# Substitutions in a minibinder against a bacterial core-binding domain

The starting design was a helical minibinder of 78 residues, modelled against a bacterial core-binding (CB) domain-containing protein. Its first helix lay across a largely helical surface and supplied most of the contacts.

Target sequence: MAKPPKKLMEQVQDIIRLKHYSYSTEKTYISWIRRYIFFHDKRHPKDMGVDEVEAFLTHLAVQEKVSASTQNQAFNALLFLYREVLNIDLGQGINAKRAKTTRYH

Starting binder sequence: SSEEARDTFIEAITKAIFRLRLGPPSIEDVEATRQELLAQMPPELRNDPELMRQLREQLRAARRQAKKDKAAAEKAAQ

Predicted structure:
């Protein structure tokens, strides 16, 4: 029986507690992160990226028909996972394109 | 069908909001995204109150994030 990545979920919990998030937030974030991993056949999030997050969020909205509020909770959990736990910037390049079109003078 | 058009537009909202929030967004970025989505909305969906409510809530979440990120950036610059 495949196990979720034990070291990863311990890291998530440790960082949530270090940052003084509520117990309610901890439970919610852990639940969403586990659902995301399970949705992608228990692949490790470090080996996934923009396409995988988009697919999961789209599935929630279109297939499971979750509310905007629920989808937002899922998105916040996944942003936390990548930015705060894995230190991966999924948005790399987006702001660089915006900065290129902005000229000072 | 009407349901297929609705699901397709919900998918478009999800993708646009996802890209917006990855970025992270400025308030100007949120407003540009709102206009882009409204421009591509099929006319038959403009009178769907549940869809309009969902769009507004997604944009509200992005605006909230933009405000938080701006405030955090101003503190970090000190």
């Amino acid at each position: 029986m495949a196990k979720p990545p034990k070291k990863l979920m311990e890291q998530v919990q440790d960082i949530i507690r270090l940052k003084h998030y509520s117990y309610s937030t901890e439970k919610t974030y852990i639940s969403w992160i586990r659902r995301y991993i399970f949705f992608h056949d228990k692949r490790h999030p470090k080996d996934m990226g923009v396409d995988e997050v988009e697919a999961f969020l789209t599935h929630l909205a279109v297939q499971e028909k979750v509310s905007a509020s629920t989808q937002n909770q899922a998105f916040n959990a996944l942003l936390f996972l990548y930015r705060e736990v894995l230190n991966i910037d999924l948005g790399q390049g987006i702001n660089a394109k915006r900065a290129k079109t902005t000229r000072y003078h | 069908s009407s349901e297929e058009a609705r699901d397709t537009f919900i998918e478009a909202i999800t993708k646009a909001i996802f890209r917006l929030r990855l970025g992270p967004p400025s308030i100007e970025d949120v407003e540009a995204t709102r206009q882009e989505l409204l421009a591509q909305m099929p006319p038959e969906l403009r009178n769907d109150p549940e869809l309009m409510r969902q769009l507004r809530e997604q944009l509200r979440a992005a605006r909230r994030q933009a405000k938080k990120d701006k405030a955090a950036a101003e503190k970090a610059a000190q």

On binder helix 1, Phe18 and Leu22 covered a hydrophobic patch that included target Val50, Val53, Phe75 and Ile94. Around them, binder Asp7 and Arg19 formed salt bridges, while Thr14 and Arg21 made hydrogen bonds. The following loop and helix 2 reached target Arg98, and helix 3 met target Ala68 and Gln71.

Each round altered the template, meaning the best design up to that point. All structures, and all gains, losses and neutral effects, were computed rather than measured.

## Round 1: p.Phe18His and p.Arg19Asn

With p.Phe18His and p.Arg19Asn in helix 1, predicted affinity decreased sharply. Binder Phe18 had nestled among target Val50, Val53, Glu54, Leu57 and Phe75, while binder Arg19 paired with target Glu54. The variant could not be placed reliably. A more polar ring and a missing positive charge were both plausible causes.

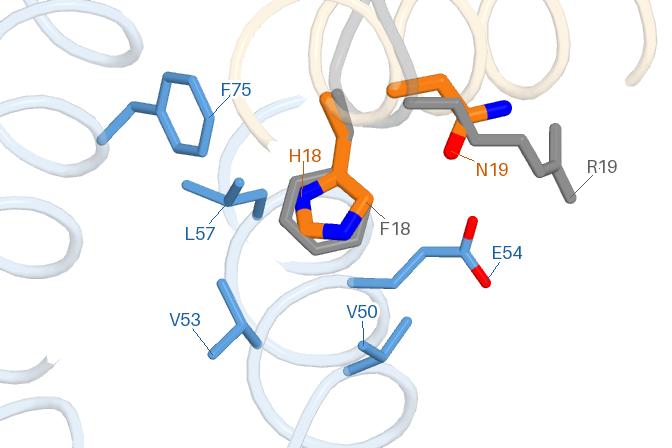
The p.Phe18His and p.Arg19Asn variant is laid onto the template's pose, with old side chains gray, new ones orange, and target Val50, Val53, Glu54, Leu57 and Phe75 blue. Each close-up shows one of several predicted models, with close polar atoms joined by dashes; the text follows the consensus of the predictions, so the two can differ.

## Round 2: p.Pro24Gly

The loop substitution p.Pro24Gly was predicted to be roughly neutral and was not kept. The proline's backbone had hydrogen-bonded to target Arg98, whereas glycine only grazed target Asn95. Binder Leu22 also lost its backbone bond to target Arg83, suggesting that neither bond was essential.

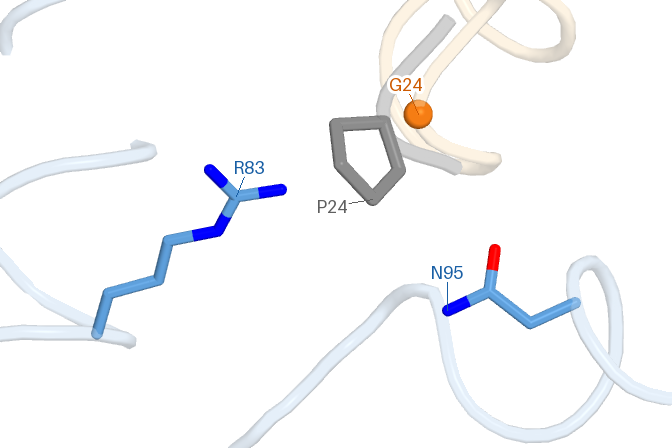
Binder p.Pro24Gly is shown with target Arg83 and Asn95.

## Round 3: p.Gln58Val

In helix 3, p.Gln58Val was far inferior by the score. Glutamine had rested against target Ala68 and hydrogen-bonded to Gln71, but valine made no lasting contact, probably because it was too short and lacked a polar tip. Backbone bonds to target Arg83 and Asn95 also disappeared.

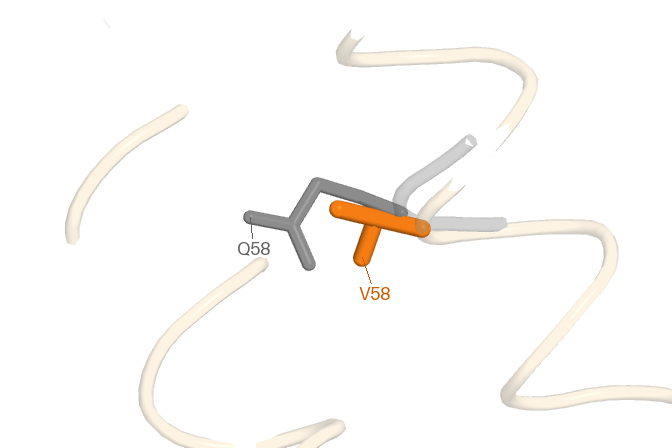
For p.Gln58Val, the old binder is laid onto the new pose, with no target residue near enough to draw.

## Round 4: p.Asp7Trp and p.Asp29Gln

Combining p.Asp7Trp in helix 1 with p.Asp29Gln in helix 2 was predicted to be strongly deleterious. Tryptophan still touched target Val62 but could not form the salt bridge to Lys65, and glutamine gave up both packing and charge pairing with target Arg98. Hydrogen bonds from binder Gly23 and Gln58 went too. Removing two acids opposite basic residues may have been costly, though their shares could not be separated.

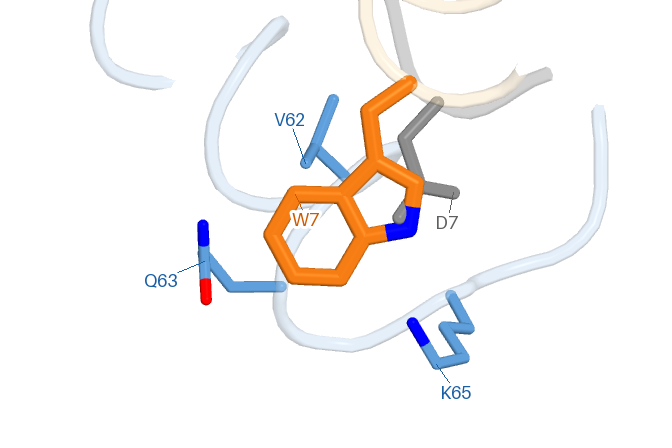
Binder p.Asp7Trp appears beside target Val62, Gln63 and Lys65.

## Round 5: p.Gln58His

Predicted affinity increased with p.Gln58His, and this variant became the template. Histidine preserved the contact with target Ala68 and the hydrogen bond to Gln71, while adding packing against that glutamine. Its flat, polar ring seemed able to do both jobs. Elsewhere, binder Arg19 gained a salt bridge to target Asp51, although a backbone bond to target Asn95 and packing against Arg98 were lost.

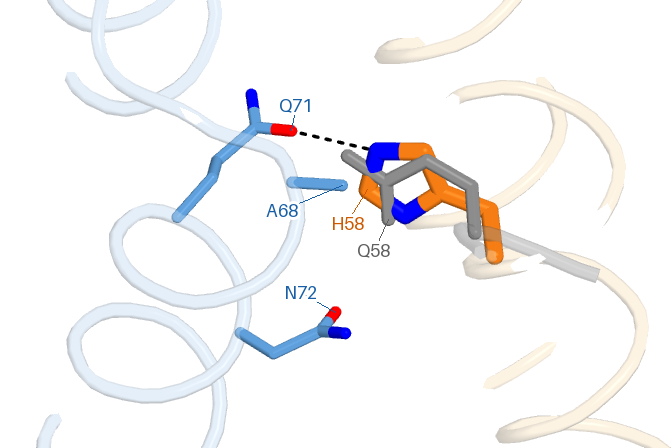
Binder p.Gln58His is drawn with target Ala68, Gln71 and Asn72.

## Round 6: p.Arg19Glu and p.Arg21Lys

The helix 1 pair p.Arg19Glu and p.Arg21Lys made the design much less likely to bind, by the model. No dependable pose emerged. Glutamate put a negative charge where arginine had bridged target Asp51 and Glu54, presumably causing repulsion. Lysine kept the charge of binder Arg21 but lacked its branched guanidinium group, so it may have been a poor replacement for bonding to target Asn72 and Asn76 and lying against Phe75.

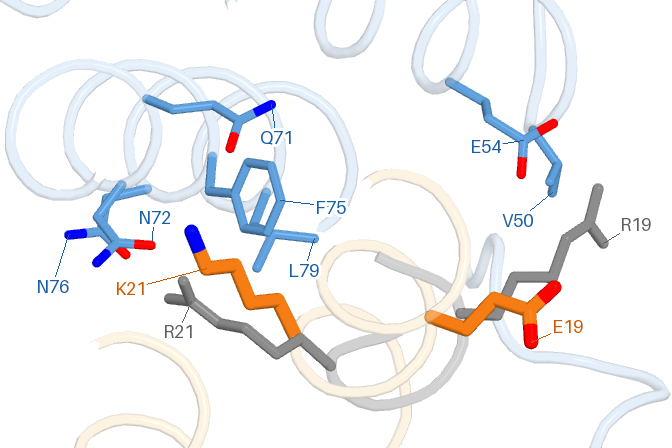
The p.Arg19Glu and p.Arg21Lys variant is overlaid on the template's pose near target Glu54, Asn72, Phe75 and Asn76.

## Round 7: p.Phe18Ser

The modelled interface deteriorated with p.Phe18Ser. Serine still reached target Glu54 and Phe75, but no longer Val50, Val53 or Leu57. Neighbouring binder residues picked up contacts without making good the loss. This single substitution gave the most direct evidence that the patch favored a large hydrophobic side chain.

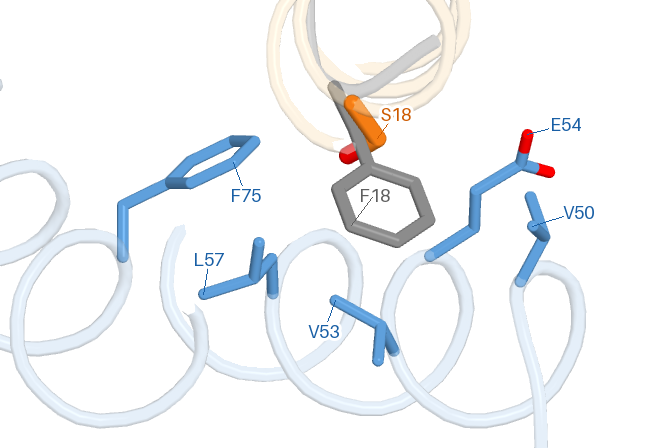
Binder p.Phe18Ser is shown among target Val50, Val53, Glu54, Leu57 and Phe75.

## Round 8: p.Phe18His and p.Leu22Ile

Together, p.Phe18His and p.Leu22Ile caused a large decrease in predicted affinity. The binder's placement became uncertain, as in the earlier pair containing p.Phe18His, which cast suspicion on histidine. However, leucine had lain against target Val50, Leu90 and Ile94, and isoleucine, which branches closer to the backbone, could also have disturbed the fit.

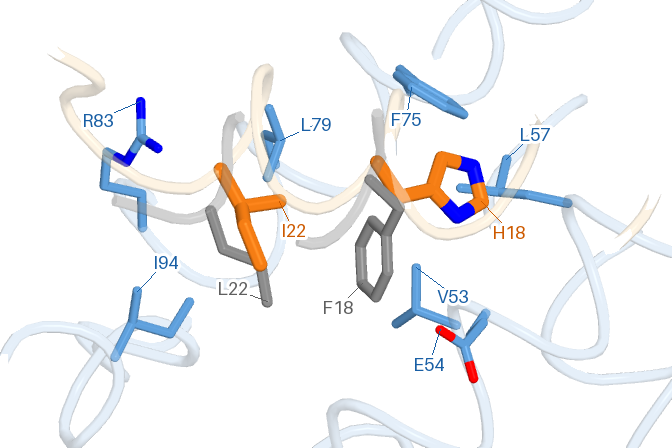
The p.Phe18His and p.Leu22Ile variant is superimposed on the template's pose beside target Val53, Leu57, Phe75 and Ile94.

## Round 9: p.Thr14Ile

The helix 1 substitution p.Thr14Ile was markedly inferior by the score. Isoleucine kept the contact with target Leu57 and added Glu54, but had no hydroxyl to bond with Gln71. The binder shifted, bringing its Glu11 close to the like-charged target Glu54 and losing the salt bridge to target Lys65. Binder Phe18 also slipped off target Leu57. The threonine's hydrogen bond may therefore have held the helix in register.

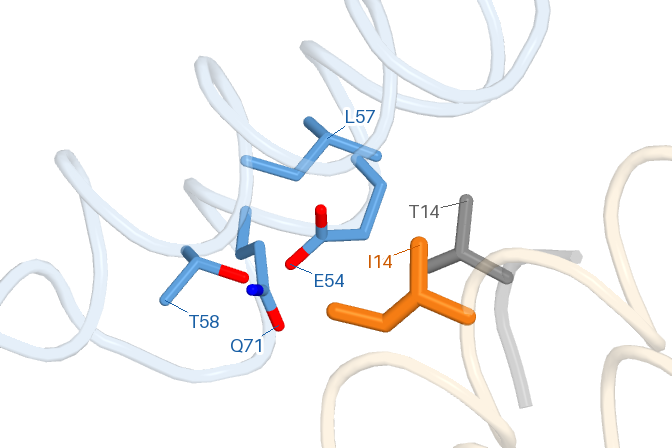
For p.Thr14Ile, the old binder is laid onto the new pose, with target Glu54, Leu57, Thr58 and Gln71.

## Round 10: p.Leu22Met and p.His58Gln

Pairing p.Leu22Met with the reversion p.His58Gln was predicted to be deleterious. Methionine retained target Leu90 but exchanged Val50 and Ile94 for Phe75 and Leu79. Glutamine kept the hydrogen bond to target Gln71 without histidine's extra packing. Given round 5, the reversion probably contributed, leaving methionine's own effect unclear.

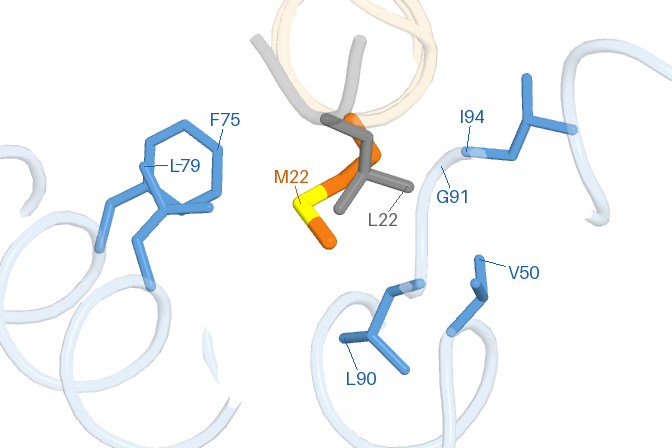
Binder p.Leu22Met appears with target Val50, Phe75, Leu79, Leu90 and Ile94.

## Round 11: p.Asp7Trp and p.Ile17Glu

Predicted affinity was essentially unchanged by p.Asp7Trp with p.Ile17Glu, both in helix 1, so the template stood. Tryptophan leaned against target Lys65 in place of the salt bridge. Glutamate brushed target Gln71 and Phe75, where isoleucine had made no consistent contact. The charge on binder Asp7 thus looked dispensable here, although compensation by the glutamate could not be excluded.

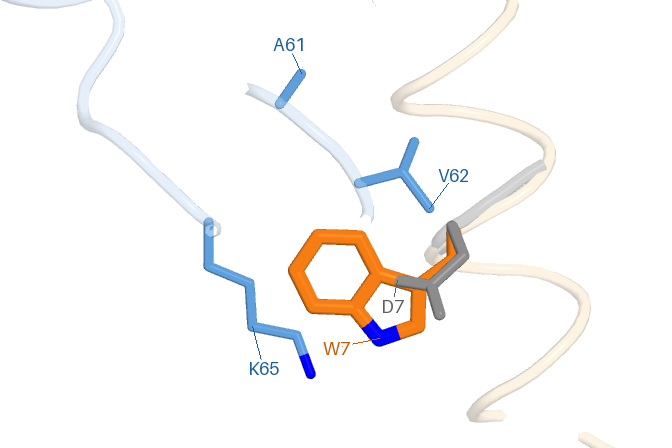
Binder p.Asp7Trp is drawn beside target Ala61, Val62 and Lys65.

## Round 12: p.Ala61Phe

With p.Ala61Phe in binder helix 3, the modelled interface improved, and the substitution was carried forward. Alanine had scarcely reached target Asn72, whereas phenylalanine spread over Ala68, Ser69 and Asn72. The small side chains of the first two probably left room for a broad ring to cover unused surface.

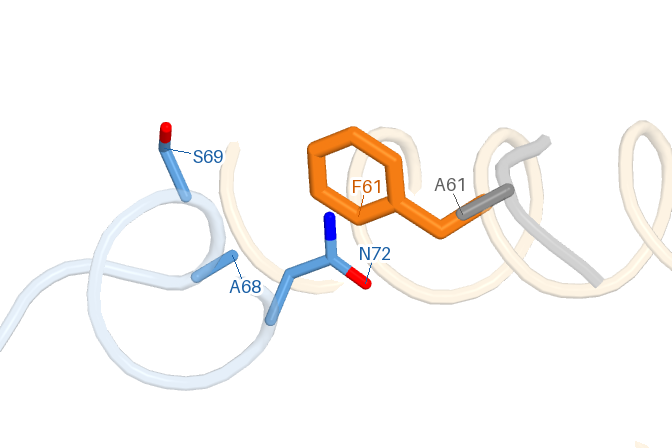
Binder p.Ala61Phe is shown with target Ala68, Ser69 and Asn72.

## Round 13: p.Ile10Ala and p.Pro25Ile

The variant with p.Ile10Ala in helix 1 and p.Pro25Ile in the loop was superior by the score and became the template. Trimming binder Ile10 left only a faint contact with target Ala61. The new loop isoleucine skimmed target Arg98, where proline had had no regular partner. Binder Leu22 regained its backbone bond to target Arg83, while binder Arg21 lost its bond to target Asn76. These contacts did not explain the gain, and neither substitution was tested alone.

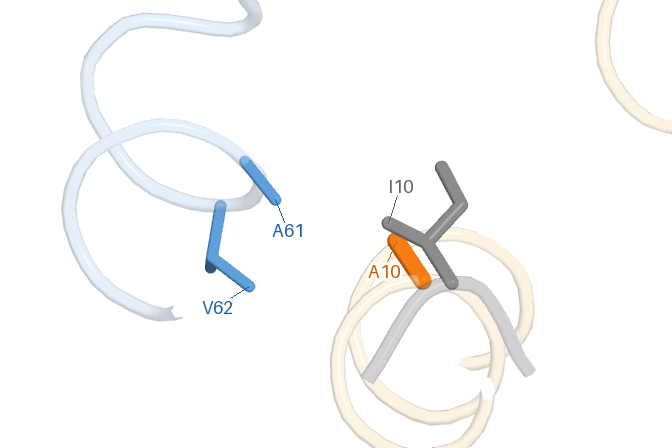
Binder p.Ile10Ala appears next to target Ala61 and Val62.

## Round 14: p.Glu57Asn and p.His58Arg

Introducing p.Glu57Asn and p.His58Arg into helix 3 left the design less likely to bind, by the model. Binder position 57 stayed at the fringe of target Ala68. Arginine hydrogen-bonded to target Gln71 and the Val66 backbone, but lacked histidine's packing against Gln71. That loss, or the cost of ordering a flexible side chain, may have outweighed the contacts gained here and along helix 1.

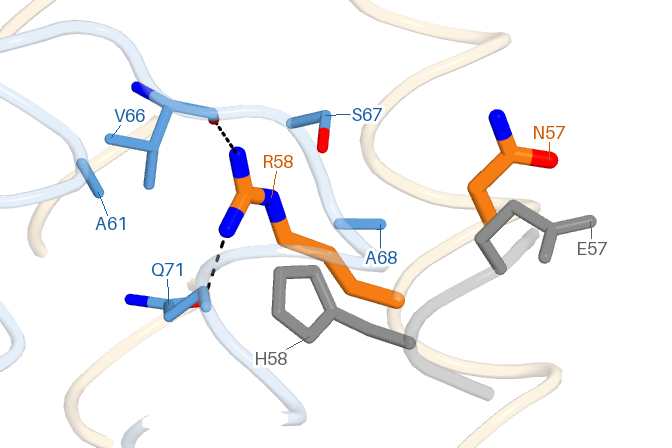
Binder p.Glu57Asn and p.His58Arg are drawn with target Val66, Ser67, Ala68 and Gln71.

## Round 15: p.Leu22Asp and p.Ile25Val

Predicted affinity decreased steeply with p.Leu22Asp and p.Ile25Val. The model found no convincing placement. Leucine had fitted against target Val50, Leu90, Gly91 and Ile94, whereas the loop isoleucine had hardly met the target. Putting a carboxylate into that nonpolar patch was the likelier cause, though it was not isolated.

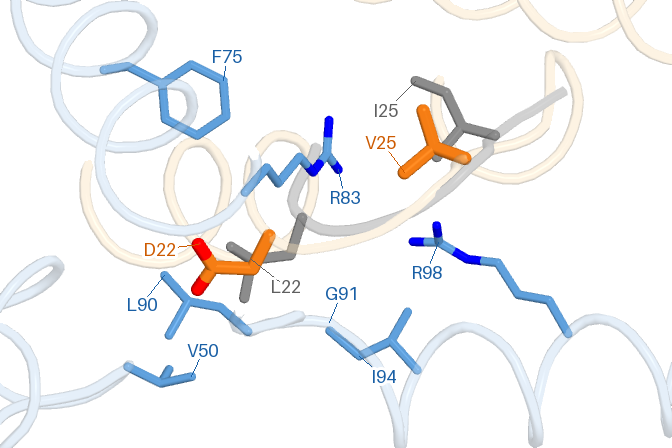
The p.Leu22Asp and p.Ile25Val variant is laid onto the template's pose near target Val50, Leu90, Ile94 and Arg98.

## Round 16: p.Gln54Ile and p.Phe61Thr

The modelled interface deteriorated with p.Gln54Ile and p.Phe61Thr in helix 3, and neither was kept. Glutamine had contacted target Ser67 and Ala68 and bonded to the latter's backbone, while isoleucine only just reached Ala68. Threonine offered a hydrogen bond to target Asn72 in place of the ring's broad coverage. Both substitutions reduced packing, so either could have contributed.

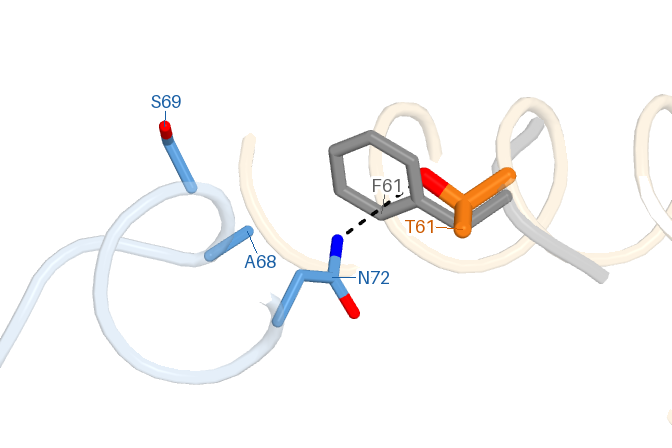
Binder p.Phe61Thr is shown against target Ala68, Ser69 and Asn72.

## The resulting design

The best design came from round 13 and carried p.Ile10Ala, p.Pro25Ile, p.Gln58His and p.Ala61Phe. It was far superior to the start by the score, and its interface was predicted with confidence.

Final binder sequence: SSEEARDTFAEAITKAIFRLRLGPISIEDVEATRQELLAQMPPELRNDPELMRQLREHLRFARRQAKKDKAAAEKAAQ

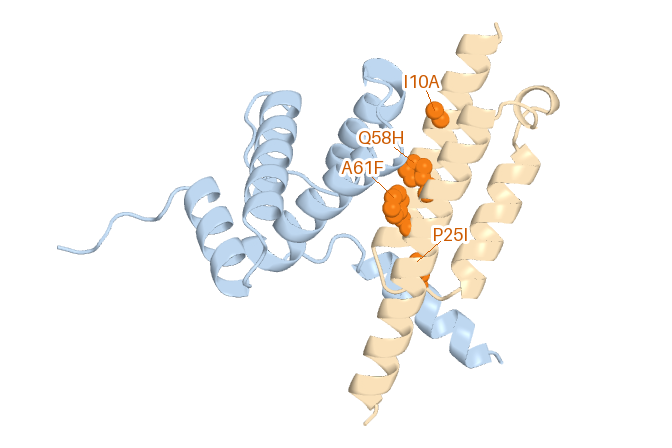
The final complex shows the target in pale blue and the binder in pale orange, with side chains that differ from the start as orange spheres.

## What this target wants from a binder

The predictions favored a hydrophobic centre on helix 1, with a large nonpolar ring at binder position 18 and leucine at 22, covering the patch around target Val50, Phe75 and Ile94. Around it they favored matched polar partners: binder Thr14 for target Gln71, binder Arg19 for target Asp51 and Glu54, and binder Arg21 for target Asn72. The evidence for binder positions 19, 21 and 22 came only from paired substitutions.

On helix 3, the model preferred histidine at binder position 58, both packing against and bonding to target Gln71, and an aromatic ring at binder position 61 over target Ala68, Ser69 and Asn72. Binder Gln54 may have helped, while binder positions 7, 10, 24 and 25 tolerated change in at least one setting.

The predictions argued against small, polar or charged residues in the hydrophobic centre, acids facing target Asp51 and Glu54, and branched nonpolar replacements for either hydrogen-bond partner of target Gln71.